Nanobody substitutions against a Streptomyces ricin B lectin domain

How do you grip a surface made mostly of loops, where aromatic rings sit among small polar residues and exposed backbone? A binder has to cover the rings while giving nearby polar groups hydrogen-bond partners. That is the problem posed by this ricin B lectin domain-containing protein from an unclassified Streptomyces. All structures and effects on binding here come from computer prediction, not laboratory testing.

Target, possibly one domain of the protein: MAFTCLLSGAGSAAAGTNGQKLYFHQVYSQPHATYSVLVQGYNEQGRWVTGCFNTEGAEWKTLDGWWWVGQVAYSTYPFYNCQGTRIYSNTAQVPKDQGSQDWVVIQG

Starting nanobody: QVQLAESGGGLVQPGGSLRLSCSASGGWNSLIAVGWYRQAPGKQRELVASILLTRDGRTNYADSVKGRFTISRDNVEKRVYLEMNNLKPEDTAVYYCNAPLRRKQYWGQGTQVTVSS

A model of the two together, with the target as the first chain:
């Protein structure tokens, strides 16, 4: 059964147990100033990666495609494709395991 | 809505200089940043310079123009300028100013810069 197979019996730590996705919340600029976010850090496989995510001025945006572990650095930009002048930058800690939640909010 | 208009393009010899101007009407105080893009025939539009309007005025330049181009702003006249020095034939393009605002991208009509002997 699809639901049964998706609800693996691998224990209580299946979701959110091997790195987390990021969920961007735009808070520190004039409304809708951030059009892209650059993230750098280690992924769930221990590899250093850099990802650019177009957020298109949205107040909330999932940054899909990578799962992160440990400290990530991120920068926000008013243009697409992480180009031009940086608005804001910060770091966030991304736990390898946080139970059933598999994302961490970063604010910019 | 913001309306952007470019001026200052023209024909210039290699090594010459031009100053482009981008005027903004209808929304200057809401703008966070302005960028200058260029598009040469057969190429994709590329960002060459940008400036923040609401913070410390930080700037950014594409590697191909660093040291030759300078972007600046005038909050009284509500303009952004691109001073282009030591121009080369590869700088030939239509130059556009751009401002993101309220989940949209606003563009001017473009101004042609031609560097040729």
């Amino acid at each position: 059964m699809a639901f049964t197979c998706l609800l693996s019996g691998a224990g209580s730590a299946a979701a959110g147990t091997n790195g987390q996705k990021l969920y961007f919340h735009q808070v520190y600029s004039q409304p809708h100033a951030t059009y892209s976010v650059l993230v750098q850090g280690y992924n769930e496989q221990g590899r250093w990666v850099t990802g650019c995510f177009n957020t298109e001025g949205a107040e909330w945006k999932t940054l899909d495609g990578w799962w992160w572990v440990g400290q990530v650095a991120y920068s926000t930009y008013p243009f697409y494709n992480c180009q031009g002048t940086r608005i804001y930058s910060n770091t966030a800690q991304v736990p390898k395991d946080q139970g059933s939640q598999d994302w961490v909010v970063i604010q910019g | 809505q913001v309306q952007l208009a470019e001026s200052g393009g023209g024909l210039v010899q290699p090594g010459g200089s031009l100053r482009l101007s981008c005027s903004a009407s209808g929304g200057w105080n809401s703008l966070i940043a302005v960028g200058w893009y260029r598009q040469a025939p057969g190429k994709q539009r590329e960002l060459v310079a940008s400036i923040l309007l609401t913070r410390d005025g930080r700037t950014n330049y594409a590697d191909s123009v660093k040291g030759r181009f300078t972007i600046s702003r005038d909050n009284v006249e509500k303009r952004v300028y691109l001073e282009m020095n030591n121009l080369k034939p590869e700088d030939t393009a239509v130059y556009y100013c751009n401002a993101p605002l309220r989940r949209k991208q606003y563009w001017g009509q473009g101004t042609q810069v031609t560097v040729s002997s």

Numbering runs sequentially along each chain, with no antibody scheme. Residues belong to the binder unless marked as the target's. Each candidate is built on the working design, meaning the best so far.

1. S50A in CDR2 comes with N98G in CDR3. S50 lies against target F79 and hydrogen-bonds to target T85, while N98 only grazes target F79. Versus the starting design, this candidate is predicted to be much the weaker binder. No reliable complex emerges. Losing the serine hydroxyl could be responsible, but so could a more flexible CDR3.

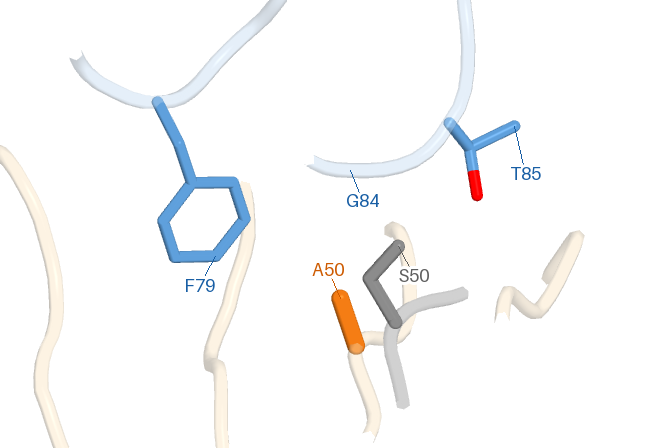
S50A beside target F79, G84 and T85, with the old side chain gray, the new one orange and target residues blue. Throughout, dashed lines are the polar contacts of just the one model drawn; only those that persist from model to model count as bonds in the text.

2. N98K alone lengthens that grazing side chain and adds a charge. The predicted consequence for complex formation is essentially nil, so N98 stays. Lysine rests against target F79, but A33, L47 and S50 lose touch with that ring, so the gains and losses may cancel.

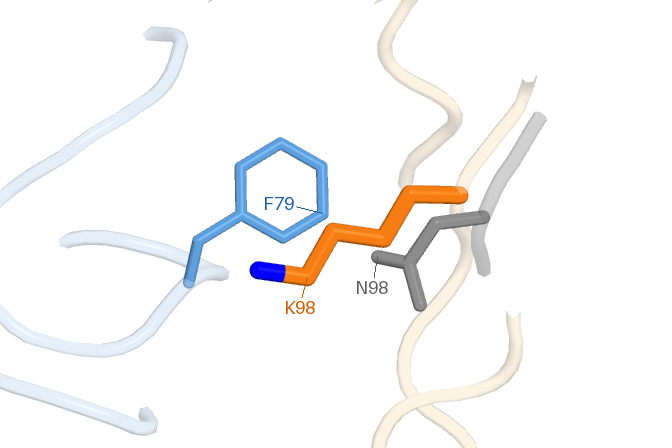
N98K next to target F79.

3. S50D puts a carboxylate where serine meets target F79 and T85. Computed binding increases, and this becomes the working design. Aspartate keeps hydrogen bonds to the side chain and backbone of target T85 and fits against target F79, G84 and T85. A short, strong acceptor plausibly suits this loop. Nearby, R58 also stops crowding the like-charged target R86.

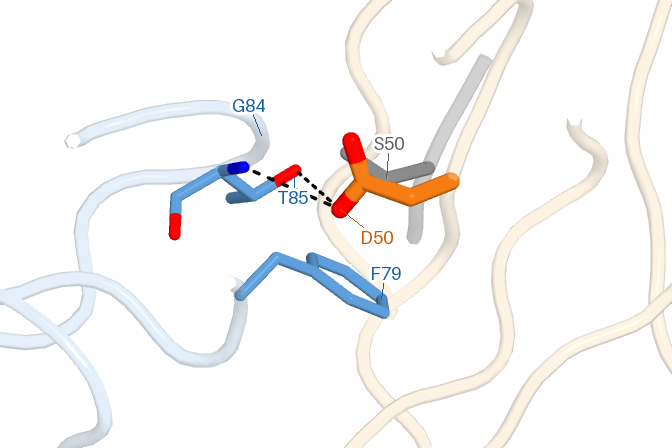
S50D with target F79, G84 and T85.

4. K104P changes a CDR3 residue that forms a backbone hydrogen bond with target Y35. Carrying it, the binder is predicted to bind worse than the working design. Proline makes no lasting contact, and R103 loses its bond to target Y35, although R102 gains one. Proline lacks an amide hydrogen and restricts the backbone, either of which could disturb this stretch.

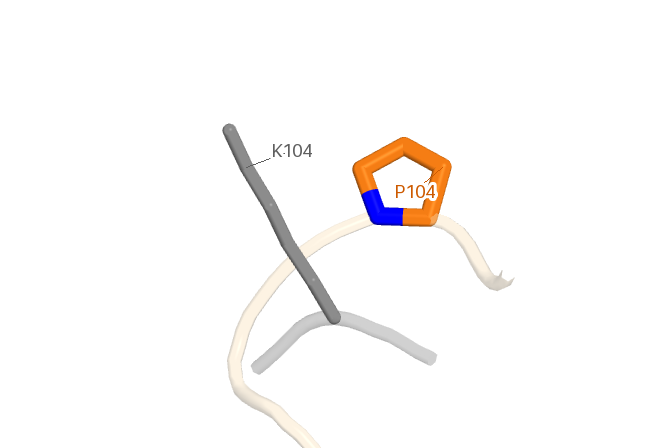
K104P, with the old binder laid onto the new pose and no target residue near enough to draw.

5. T54R in CDR2 joins P100V and L101T in CDR3. T54 has no steady partner, P100 sits against target Y35 and F79, and L101 brushes target Y35. After these substitutions, the model expects looser binding. R54 reaches target P31 and H32, valine keeps both aromatic contacts, and T101 gains a backbone hydrogen bond with target Y35. R103, however, lets go of target H32 and E56. The cost cannot be assigned to one substitution.

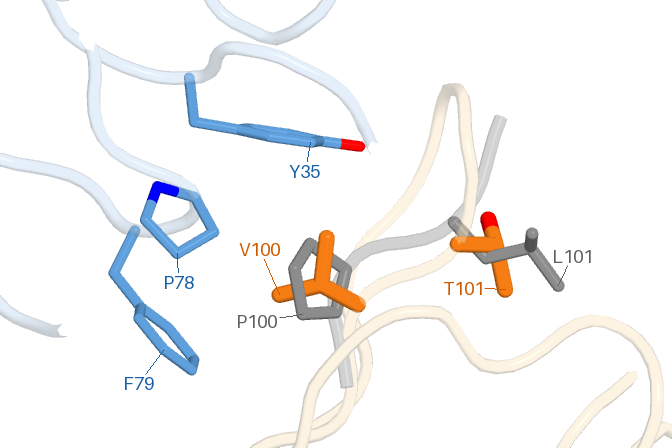
P100V and L101T near target Y35, P78 and F79.

6. D50S, L101I and K104G alter the aspartate bonded to target T85 and two CDR3 residues beside target Y35. Against the working design, this is predicted to be a far weaker binder, with no trustworthy pose. The reversal at 50 presumably costs something, but the starting design docks with serine, so the CDR3 changes probably contribute.

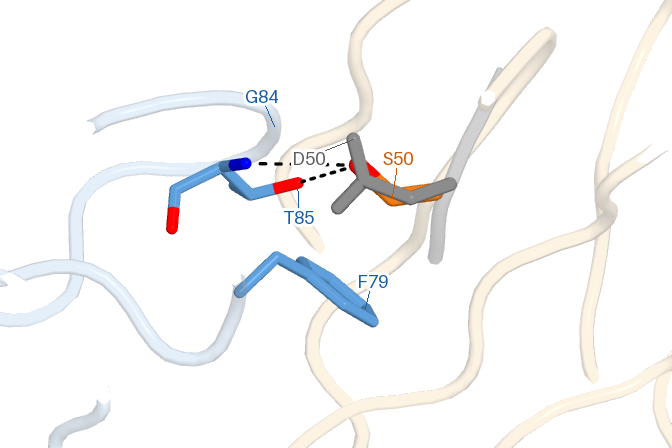
D50S beside target F79, G84 and T85.

7. P100G, L101F and R103Y rework CDR3. P100 and L101 adjoin target Y35, while R103 touches target H32, G57 and A58 and hydrogen-bonds with target Y35 and E56. The modelled consequence is a large loss. Glycine abandons the aromatic contacts, and phenylalanine still only skims target Y35. Tyrosine bonds to target H32 and Y35 but no longer reaches target E56, G57 or A58. Lost packing and rigidity may both matter.

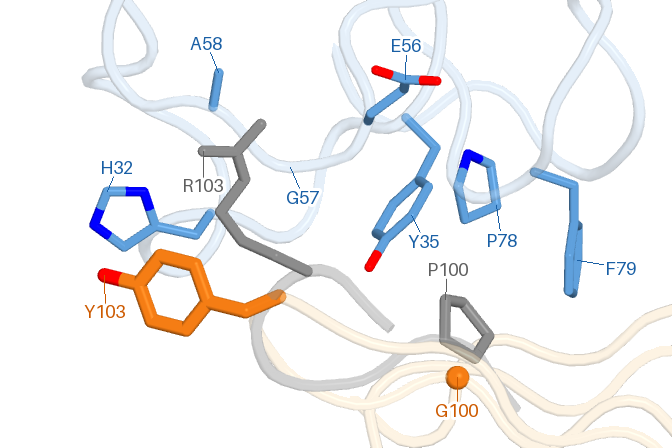
R103Y and P100G among target H32, Y35, E56, G57, A58, P78 and F79.

8. L101T by itself replaces the leucine at the edge of target Y35. Predicted binding decreases. T101 makes a backbone hydrogen bond with that tyrosine, but R103 loses its own, along with its contact with target H32. In this background, the new bond seems to come at a neighbor's expense.

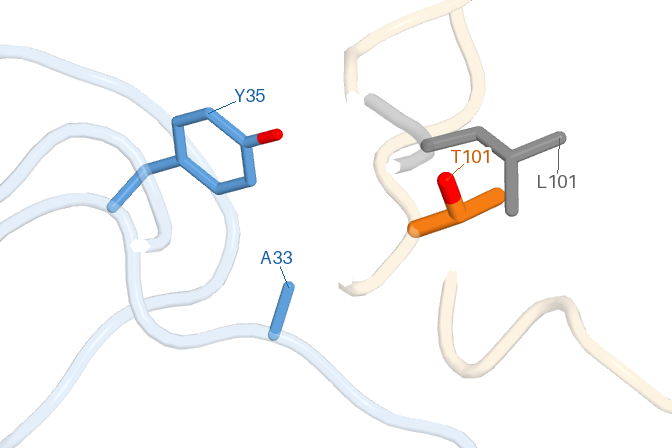
L101T near target A33 and Y35.

9. N29S and I32S in CDR1 accompany T54R. Of the old residues, only I32 has steady contacts, with target Q30 and A33. With all three, the binder is predicted to bind better, making it the new working design. S29 stays unengaged, S32 keeps target A33, and R54 takes over target Q30. R55 gains a hydrogen bond to target Y28's backbone, and framework Y37 one to target Q83. A smaller residue at 32 may let CDR2 approach, though no substitution is isolated.

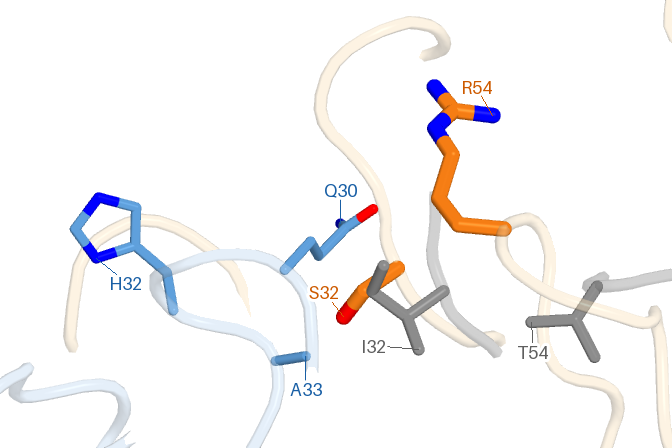
I32S and T54R with target Q30, H32 and A33.

10. P100V and K104P move a proline along CDR3. P100 contacts target Y35 and F79, and K104 now only brushes target Y35 and Y80. After the pair, binding is expected to be much looser. The model finds no dependable arrangement, perhaps because both substitutions change the loop's backbone preferences.

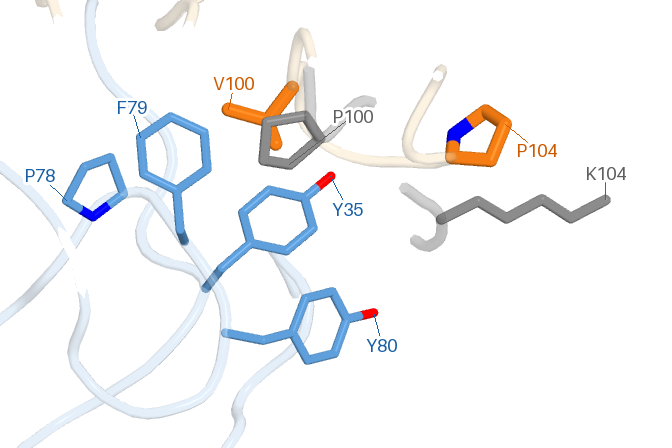
P100V and K104P near target Y35, P78, F79 and Y80.

11. L31I, S32I and R54T change two residues touching target Q30, L31 lightly and R54 more fully, plus the serine against target A33. Versus the working design, this is the weaker binder in the prediction. I32 regains target Q30, but I31 and T54 have no steady partners, and the bonds to target Y28 and Q83 vanish. That supports the serine and arginine pairing, although L31I confounds the comparison.

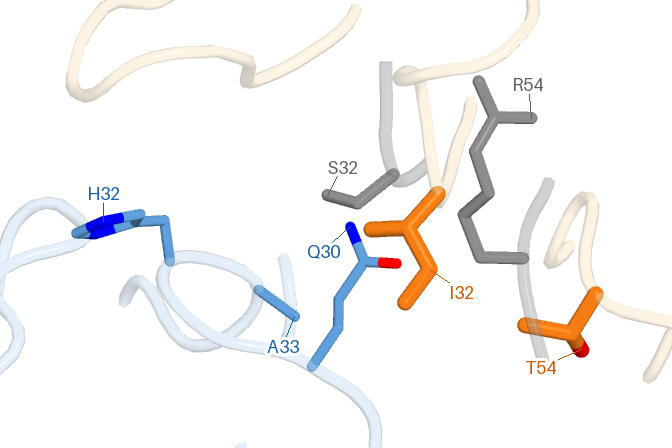
S32I and R54T with target Q30, H32 and A33.

12. R55L, R103H and Q105Y span CDR2 and CDR3. R55 engages target Y28 and I87, R103 makes backbone bonds with target Y35 and Y80 near the like-charged target K61, and Q105 leans on target Y80. Complex formation suffers a large predicted loss. The binder shifts: L55 scarcely reaches target I87, H103 meets target H32 and Y35, and Y105 nestles among target Y35, F79 and Y80. Extra aromatic contact apparently cannot offset the lost hydrogen bonds.

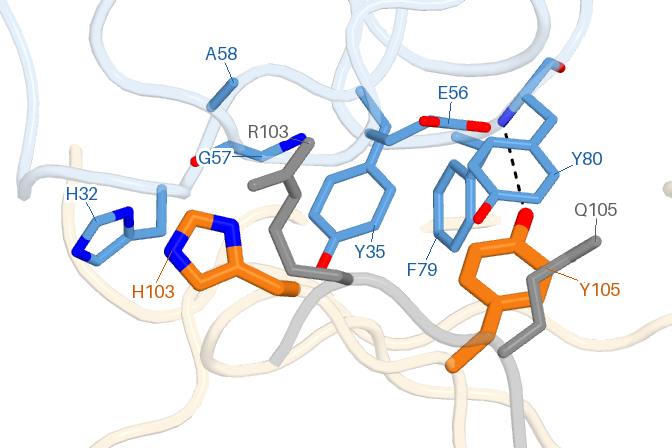
R103H and Q105Y among target H32, Y35, E56, G57, A58, F79 and Y80.

13. G57S changes a CDR2 glycine with no steady contact, and P100V changes the proline against target Y35 and F79. Computed binding drops sharply. S57 remains unengaged, valine keeps only target Y35, and R55 releases target Y28 and I87. Poorer coverage of target F79 is one plausible cause, but both loops are disturbed.

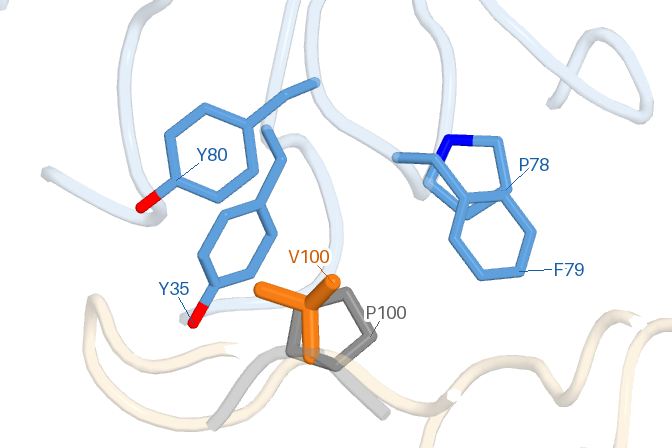
P100V beside target Y35, P78, F79 and Y80.

14. D50E and P100Y enlarge two residues flanking target F79, the first also bonded to target T85. Carrying both, the binder is predicted to bind far worse, and it has no credible pose. Either larger side chain might overfill the space.

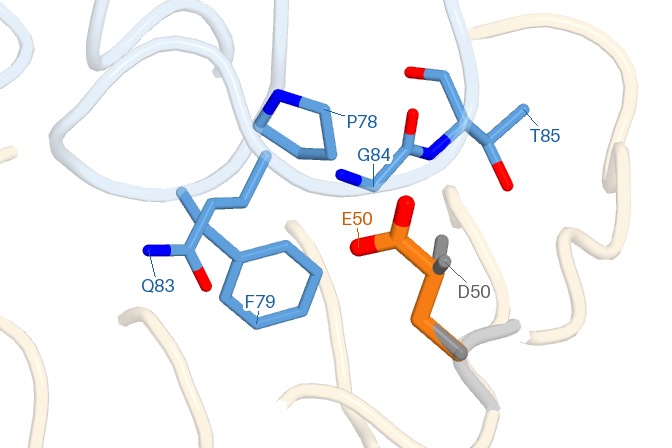
D50E laid onto the earlier design's pose, with target P78, F79, Q83, G84 and T85.

15. D50S, G57S and P100V alter the same two neighbors of target F79, plus the unengaged glycine. After these changes, modelled binding is much looser. No convincing complex forms, whereas candidate 13 retains one with D50, which hints that aspartate helps hold the interface together.

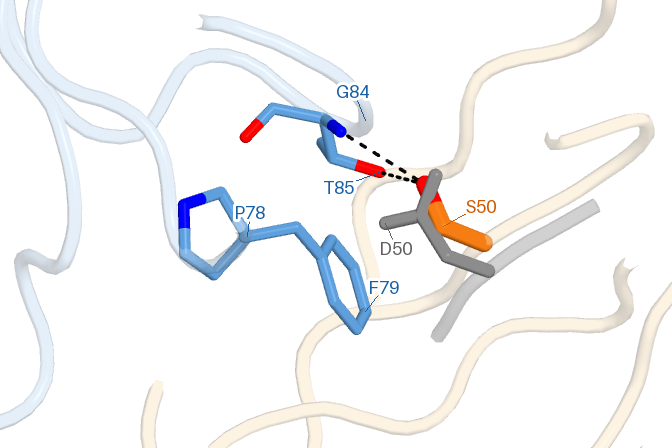
D50S near target P78, F79, G84 and T85.

16. P100K alone swaps the proline against target Y35 and F79 for a long, charged residue. Relative to the working design, it is predicted to be a far weaker binder, and its placement is unresolved. A compact, rigid ring probably suits this aromatic patch better than a flexible chain whose charge needs solvating.

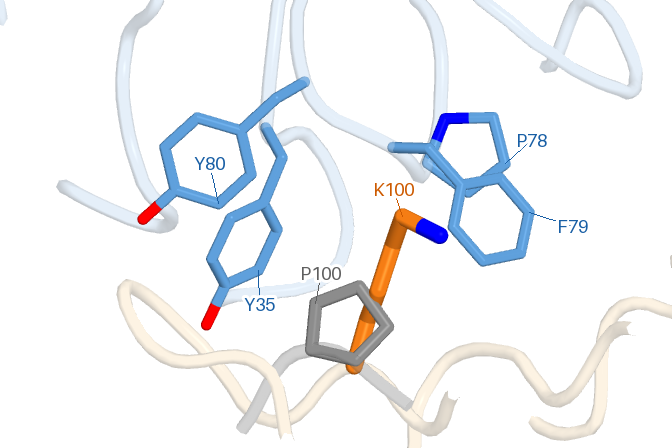
P100K laid onto the earlier design's pose, with target Y35, P78, F79 and Y80.

17. G57S and L101T change the unengaged glycine and a leucine that now has a backbone bond with target Y35. The predicted consequence is a gain, and both are kept. T101 makes a backbone bond with target Y80 instead. S32 and R54 bond to the backbone of target A33 and P31 respectively, while R55 gives up target Y28. S57 still has no steady partner, so contacts do not explain its role. Since L101T loses in candidate 8, its effect appears to depend on the surrounding sequence.

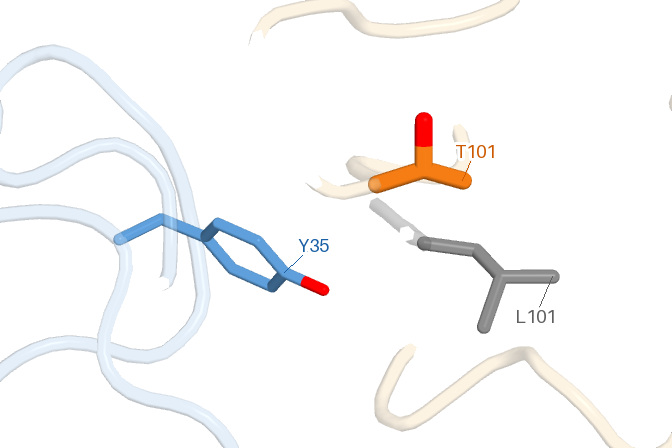
L101T beside target Y35.

Candidate 17 is the best overall. It carries N29S, I32S, S50D, T54R, G57S and L101T, has a confidently modelled interface, and is predicted to bind far better than the start.

Final sequence: QVQLAESGGGLVQPGGSLRLSCSASGGWSSLSAVGWYRQAPGKQRELVADILLRRDSRTNYADSVKGRFTISRDNVEKRVYLEMNNLKPEDTAVYYCNAPTRRKQYWGQGTQVTVSS

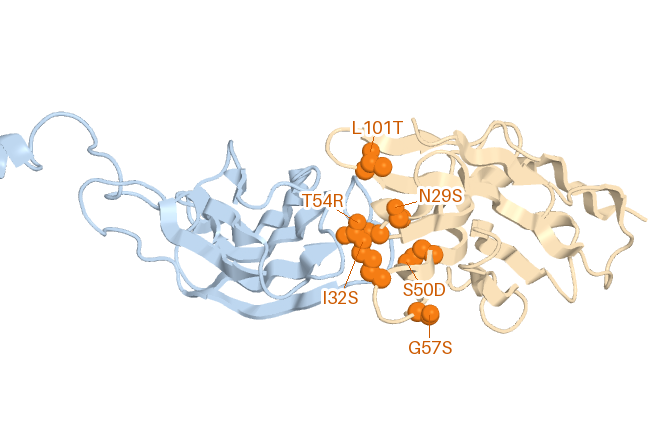
The final complex, with the target pale blue, the binder pale orange and side chains that differ from the start as orange spheres.

So what does this target want? The predictions favor aspartate at binder position 50, fitted against target F79, G84 and T85 and hydrogen-bonded to the threonine. They also favor proline at 100, against target Y35, F79 and Y80. Every candidate replacing it loses, though only lysine is tested alone. Beyond it, binder residues 101, 103 and 104 make backbone bonds with target Y80, so loop shape probably matters as much as side-chain identity. At target P31 to A33, a small serine at binder 32 and a long arginine at 54 are favored in combination. S57 and T101 are supported only as a pair in this background.

The predictions argue against proline at 104 and, less cleanly, against lengthening 50, putting glycine in CDR3 or replacing arginines 55 and 103. Judge any new contact by what its neighbors give up.